# Reading the interface between a minibinder and a DUF4160 protein

The target was a bacterial protein containing a DUF4160 domain, and the sequence used may cover just that domain.

Target sequence: MVAYKWEAGGSMPTIRRFANCKIAIYADDHLPPHFHIEGRGFRALVEIETLEVRAGDIRRAAEALEWAASNRDLLRAEWNRIVRRD

The binder was a 91-residue minibinder.

Starting design: AIEELRRAEPAFEEVRVPSNKEIMKAVIIKVEIRELERAGEPGGPERIRRLREELAVVERRLARLSPISDPREARLQAAQRAVRRAERAAQ

The predicted pose of the binder on its target:
Amino acid sequence: MVAYKWEAGGSMPTIRRFANCKIAIYADDHLPPHFHIEGRGFRALVEIETLEVRAGDIRRAAEALEWAASNRDLLRAEWNRIVRRD
Amino acid sequence: AIEELRRAEPAFEEVRVPSNKEIMKAVIIKVEIRELERAGEPGGPERIRRLREELAVVERRLARLSPISDPREARLQAAQRAVRRAERAAQ
């Protein structure tokens, strides 16, 4: 059984899983609102509002980024909930 | 950790920075096309046509800028090319 995207109540910062990576937001982040893309052998740091890649490699992250670009409001809300505790 | 990532980025600037930029362009174009298709407004089909032309340019540039750096990905792509070659030869 591989149903990781429904792990409510866990301490995992996972926002959404894709075939080869996940989007995550961590509570201890210090920079403008951003999210992480984490996959096997790659990772990237992307600002929510601008979609600027601050660090890392997005060559294998197009699906995750397409979702993120269409869901900025959700990412902004999740960042506020996780980082700001709103 | 941020300092280390910034140092790594300059080391790959000639390849990775252009690839990240072109990848993001393609993402934004695809999302815009999807939004226009959903909205169905007058003039949408013409804008979609122009965006598809732009996307084709970006994807051709990506094919030139995206060297395979992951051995597993390289093997997968090589296998996919071999399958396509065999399919063309069978036609």

The target's site combined loop residues (Leu51, Val53 and Gly56 through Arg60) with a helical face (Ala62, Leu65, Glu66, Ala69 and Ser70), and the binder lay against it mainly through its first helix. Each mutant was built from, and compared with, the incumbent, the best design so far. All structures and binding changes here were computed, and none was observed in an experiment.

## 1. I23Y/M24V

The I23Y/M24V mutant was predicted to bind far less strongly than the starting design. In the binder's first helix, Ile23 had rested against target Ile58 and Arg59, and Met24 against Leu51, Ile58 and Leu65. The mutant had no reliable placement. A bulky tyrosine may have crowded the loop, or valine may have fallen short, but the pairing left this unresolved.

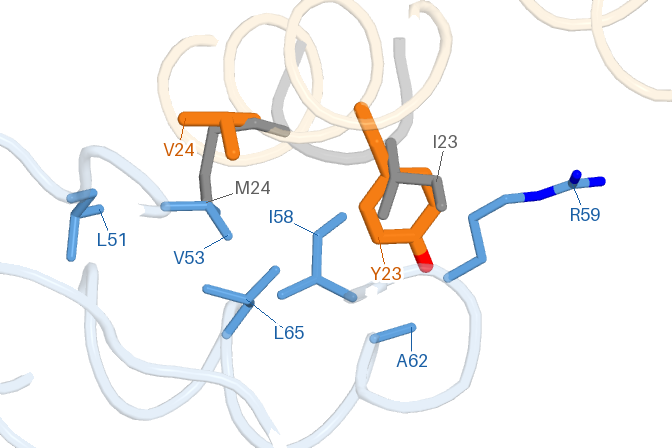
I23Y/M24V is shown near target Leu51, Ile58, Arg59 and Leu65, with old side chains gray, new ones orange and target residues blue. Throughout, dashed lines are the polar contacts of just the one model drawn; the text counts only contacts that most of the models share.

## 2. L62I

Relative to the incumbent, L62I had about the same predicted binding, and was not kept. Neither side chain at this second-helix position touched the target consistently. The pose shifted, bringing binder Glu9 near the like-charged target Asp28 and letting the backbone of binder Ala11 hydrogen-bond to target Arg43, with no apparent net benefit.

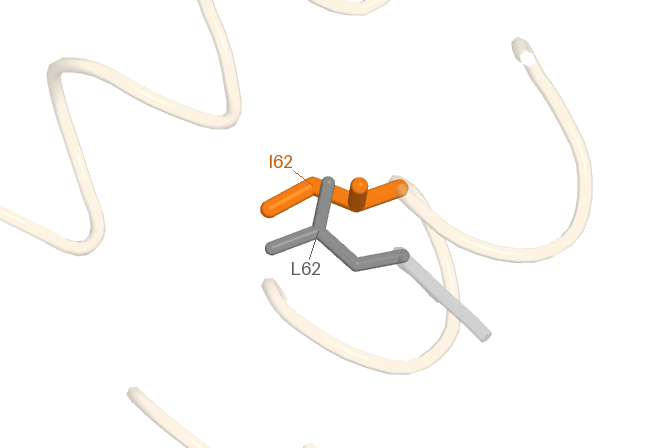
L62I is shown with no target residue close enough to draw.

## 3. R16Q/N20L

Set against the incumbent, R16Q/N20L proved far inferior in modelled binding. Binder Arg16 had no stable contact, but Asn20 had hydrogen-bonded to the backbone of target Gly56 and Ile58. Leucine's side chain cannot make such bonds, which may explain why no dependable pose emerged, although neither swap was isolated.

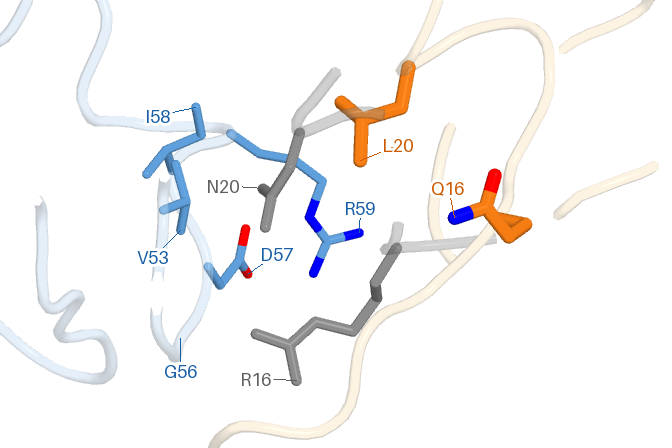
R16Q/N20L is overlaid on the earlier pose, near target Val53 and Gly56 through Arg59.

## 4. P10A

With P10A, the binder's predicted hold on the target was stronger, and this mutant became the incumbent. Position 10 made no lasting contact before or after. However, the pose moved, and binder Glu73 gained a salt bridge to target Arg59 while approaching the like-charged Asp57. Proline disrupts helical hydrogen bonding, so alanine may have helped indirectly by letting the first helix settle differently.

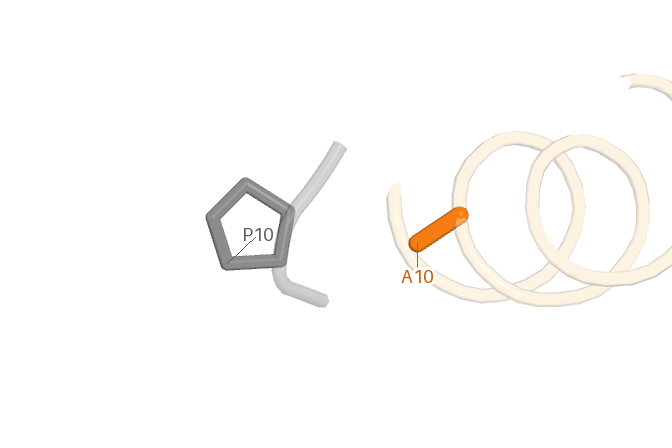
P10A is shown with the old binder laid onto the new pose and no target residue close enough to draw.

## 5. F12A

The F12A mutant was expected to bind far less strongly. In the incumbent's pose, binder Phe12 lay against target Arg59, which alanine did not reach. Binder Glu73 also left the vicinity of target Asp57. An aromatic ring is a good partner for arginine's flat, charged end, and losing it probably outweighed any relief from repulsion.

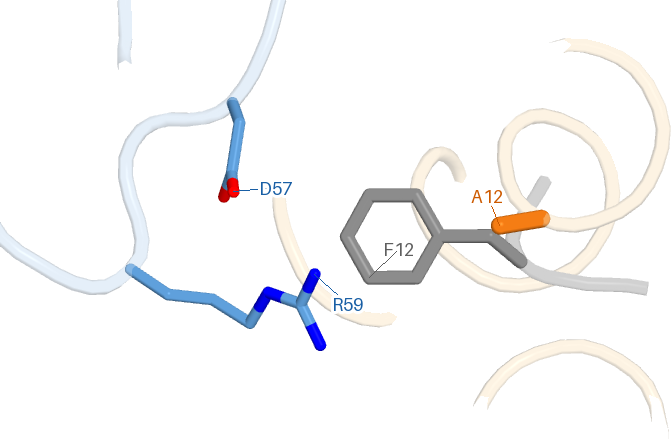
F12A is shown beside target Asp57 and Arg59.

## 6. R16M

Relative to the incumbent, R16M was predicted to bind better, and it was carried forward alongside P10A. Binder Arg16 had by now been touching target Gly56 and Asp57, with a hydrogen bond to the Gly56 backbone. Methionine gave up that bond and lay against Asp57 and Arg59. A flexible, uncharged chain plausibly suited the space beside the positive Arg59 better than another arginine did.

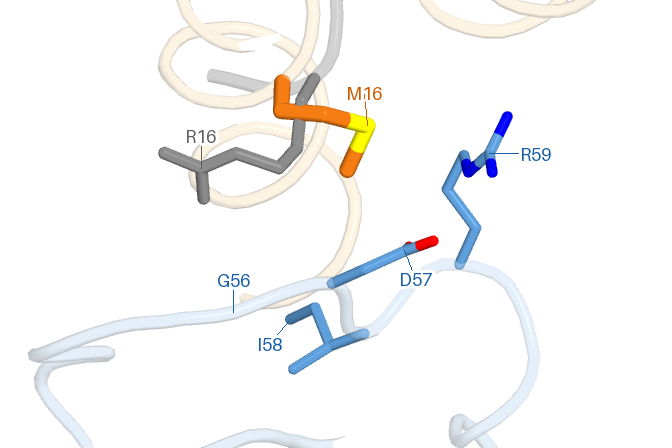
R16M is shown beside target Gly56 through Arg59.

## 7. K30M

Compared with the incumbent, K30M was far inferior in computed binding. Binder Lys30 had leaned on target Glu66 and formed a salt bridge with it, whereas methionine only grazed it. New contacts from binder Glu9 to target Arg43 and binder Phe12 to target Asp57 did not compensate. The side chains are similar in length, so charge was the likely difference.

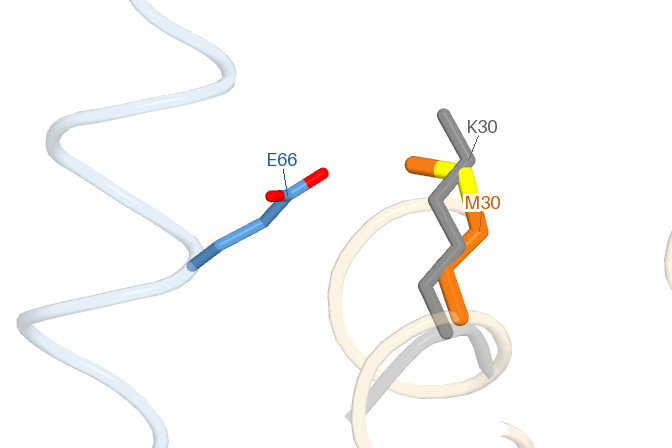
K30M is shown beside target Glu66.

## 8. F12T

With F12T, the predicted hold on the target was far weaker. Like alanine, threonine lost the contact with target Arg59. Binder Ser19 and Met24 picked up target Arg59 and Ile58 respectively, while binder Asn20 lost target Val53. Both small replacements pointed to a need for a large side chain at position 12.

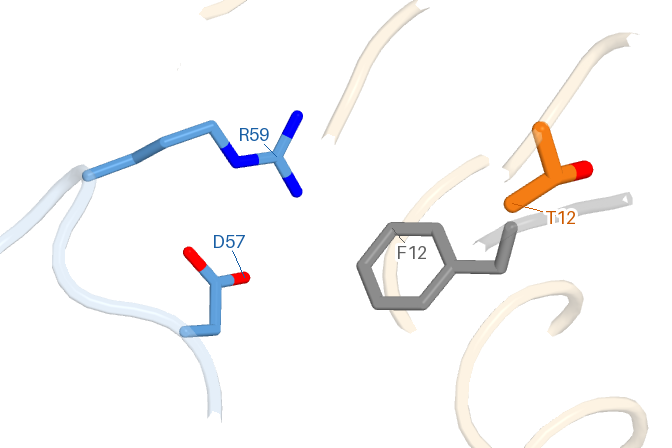
F12T is shown beside target Asp57 and Arg59.

## 9. N20G/K30M

The N20G/K30M mutant was predicted to bind far less strongly, and had no trustworthy pose. Glycine removed the binder side chain that hydrogen-bonded to the target loop and touched Val53 and Ile58, while methionine removed the charge facing target Glu66. Because K30M alone had been very costly, glycine's share was unclear.

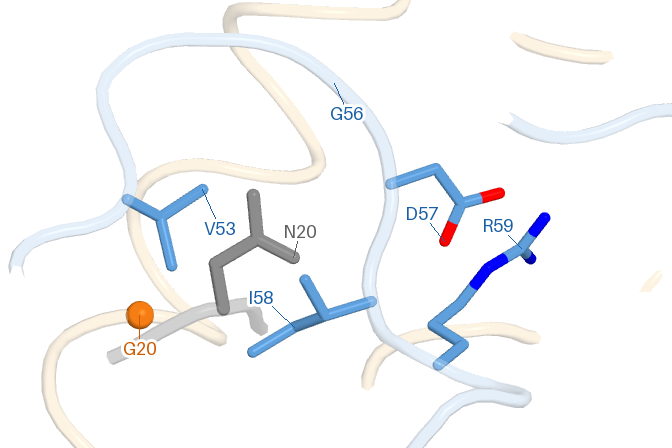
N20G is overlaid on the earlier pose, near target Val53 and Gly56 through Arg59.

## 10. I23L/E41S

Relative to the incumbent, I23L/E41S was expected to bind about equally well, and was not adopted. Binder Leu23 met target Ile58 and Arg59 just as isoleucine had, consistent with their similar size and hydrophobicity. Position 41, in a binder loop, had no persistent target contact with either residue.

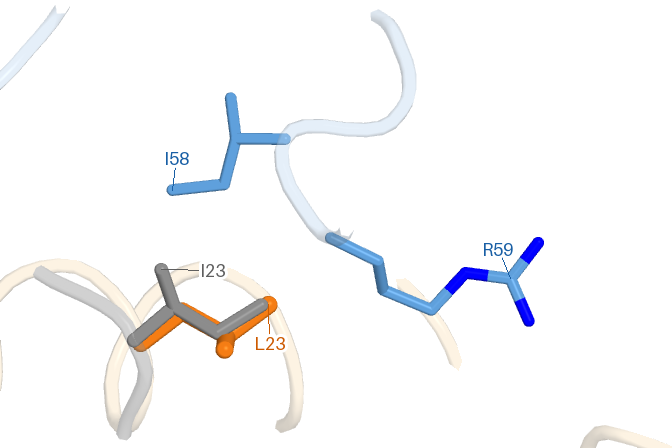
I23L is shown beside target Ile58 and Arg59.

## 11. N20K/R34F

Set against the incumbent, N20K/R34F was far inferior in predicted binding, and could not be placed with confidence. Lysine is probably too long to reproduce binder Asn20's bonds to the target backbone, and phenylalanine cannot keep binder Arg34's salt bridge to target Glu66. Either loss could have been responsible.

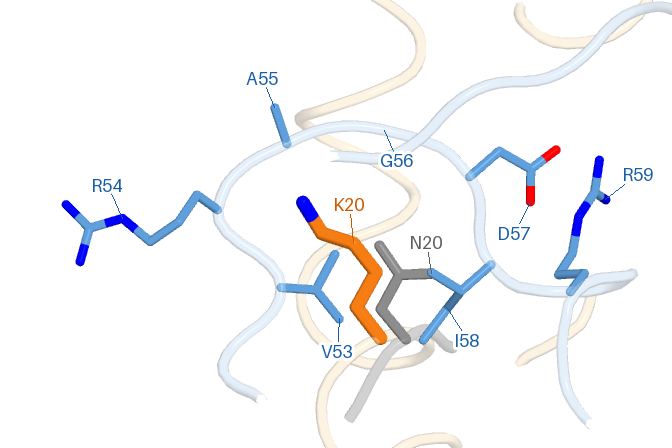
N20K is shown near target Val53 through Arg59.

## 12. M16H

With M16H, the binder's modelled hold was far weaker. Histidine still touched target Asp57 and restored the hydrogen bond to the Gly56 backbone, but lost methionine's contact with Arg59. Arginine had shown a similar pattern here, suggesting that covering Arg59 was worth more than bonding to Gly56.

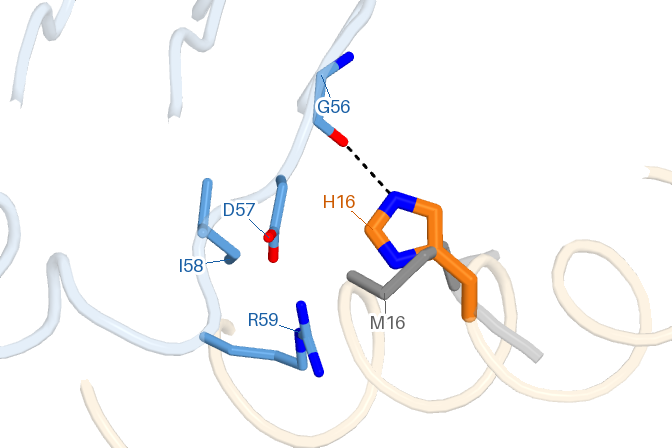
M16H is shown beside target Gly56 through Arg59.

## 13. V31A/R34Q

The V31A/R34Q mutant was predicted to bind less strongly. Binder Val31 had sat against target Glu66, whereas alanine only brushed Ala69. Neutral Gln34 lost the salt bridge to Glu66, and binder Lys30 stopped nestling against that residue too. The grip around Glu66 apparently loosened, though neither swap could be singled out.

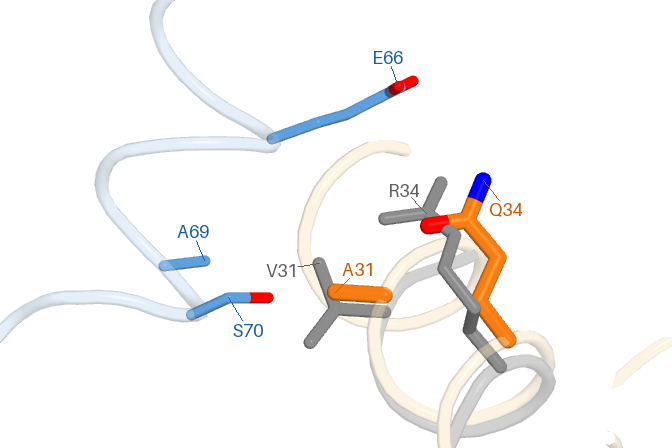
V31A/R34Q is shown beside target Glu66, Ala69 and Ser70.

## 14. N20W/K30H

Relative to the incumbent, N20W/K30H was expected to bind far worse, with no credible pose. Tryptophan put a large ring where binder Asn20 had fitted against the target loop. Histidine, shorter than lysine and mostly neutral, was an unlikely substitute opposite target Glu66. Both may have contributed.

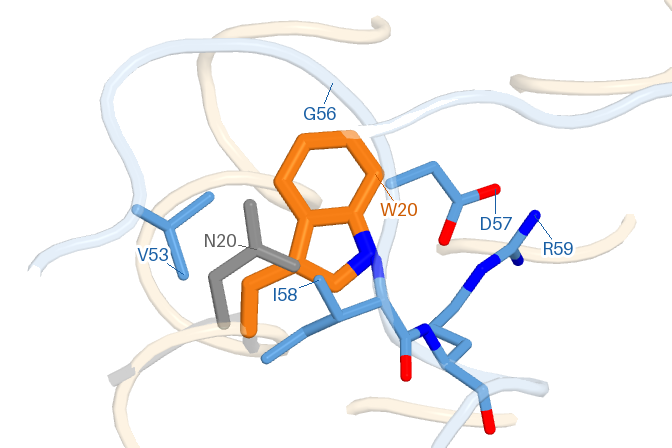
N20W is overlaid on the earlier pose, near target Val53 and Gly56 through Arg59.

## 15. M24V

Compared with the incumbent, M24V was essentially indistinguishable in predicted binding, so methionine stayed. Valine kept target Leu51 but no longer reached Leu65, and binder Lys30 lost its close packing with target Glu66. This tolerance suggested that tyrosine had been the main problem in the first mutant, although the surrounding design had since changed.

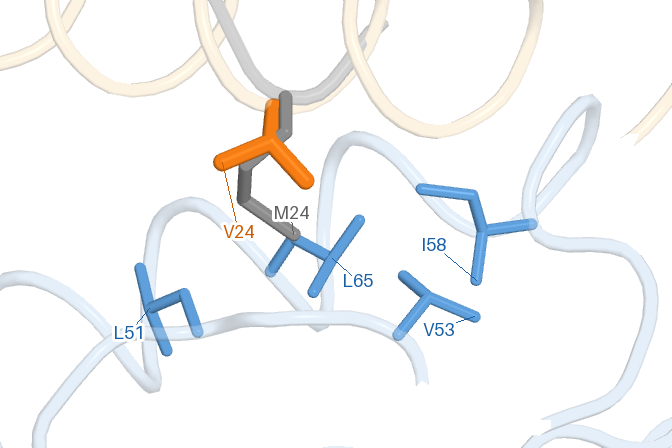
M24V is shown beside target Leu51, Val53, Ile58 and Leu65.

## 16. I23T/P71A

With I23T/P71A, the predicted hold on the target was stronger, making this the new incumbent. Binder Thr23 kept target Ile58 but released Arg59. Meanwhile binder Ser19 met target Arg59, Met24 met Ile58, and Val27 met Ala62. Position 71, in the second helix, had no steady contact either way. A smaller residue at 23 may have allowed closer seating, or removing the proline may have eased the second helix; the two effects were not separated.

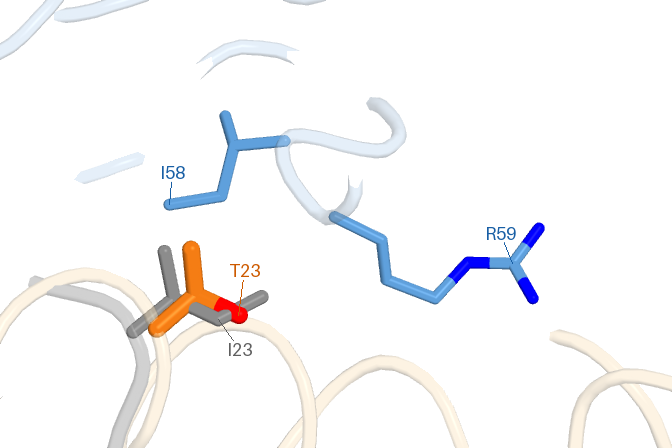
I23T is shown beside target Ile58 and Arg59.

## The resulting design

The best design carried P10A/R16M/I23T/P71A. It was predicted to bind far better than the start, with a confidently modelled interface.

Final design: AIEELRRAEAAFEEVMVPSNKETMKAVIIKVEIRELERAGEPGGPERIRRLREELAVVERRLARLSPISDAREARLQAAQRAVRRAERAAQ

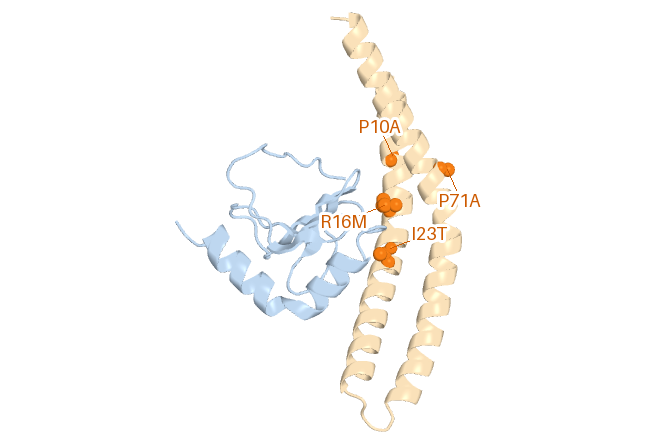
The final complex is shown with the target pale blue, the binder pale orange and the side chains that differ from the start as orange spheres.

## What this target wanted from a binder

The predictions favored surrounding target Arg59. A large aromatic at binder position 12 and a flexible, nonpolar methionine at 16 covered it, joined by Ser19. From the second helix, Ser69 hydrogen-bonded to it and Asp70 and Glu73 formed salt bridges, with Glu73 also reaching target Arg60, though those positions were never varied.

At the center, they favored Asn20, whose small amide bonded to the backbone of target Gly56 and Ile58. Every mutant replacing it lost a reliable pose, but each also carried another swap. Binder positions 23, 24 and 27 suited moderately sized, largely nonpolar side chains facing target Leu51, Ile58, Ala62 and Leu65. Around target Glu66, the predictions favored positive Lys30 and Arg34 with Val31 between them, although only Arg34 retained a salt bridge in the final model.

The changes to avoid, on these predictions, were shrinking Phe12, placing histidine at 16, neutralizing Lys30, disturbing Asn20 and probably putting a bulky ring at 23. Alanine was preferred to proline at helical position 10, and possibly at 71, even without touching the target.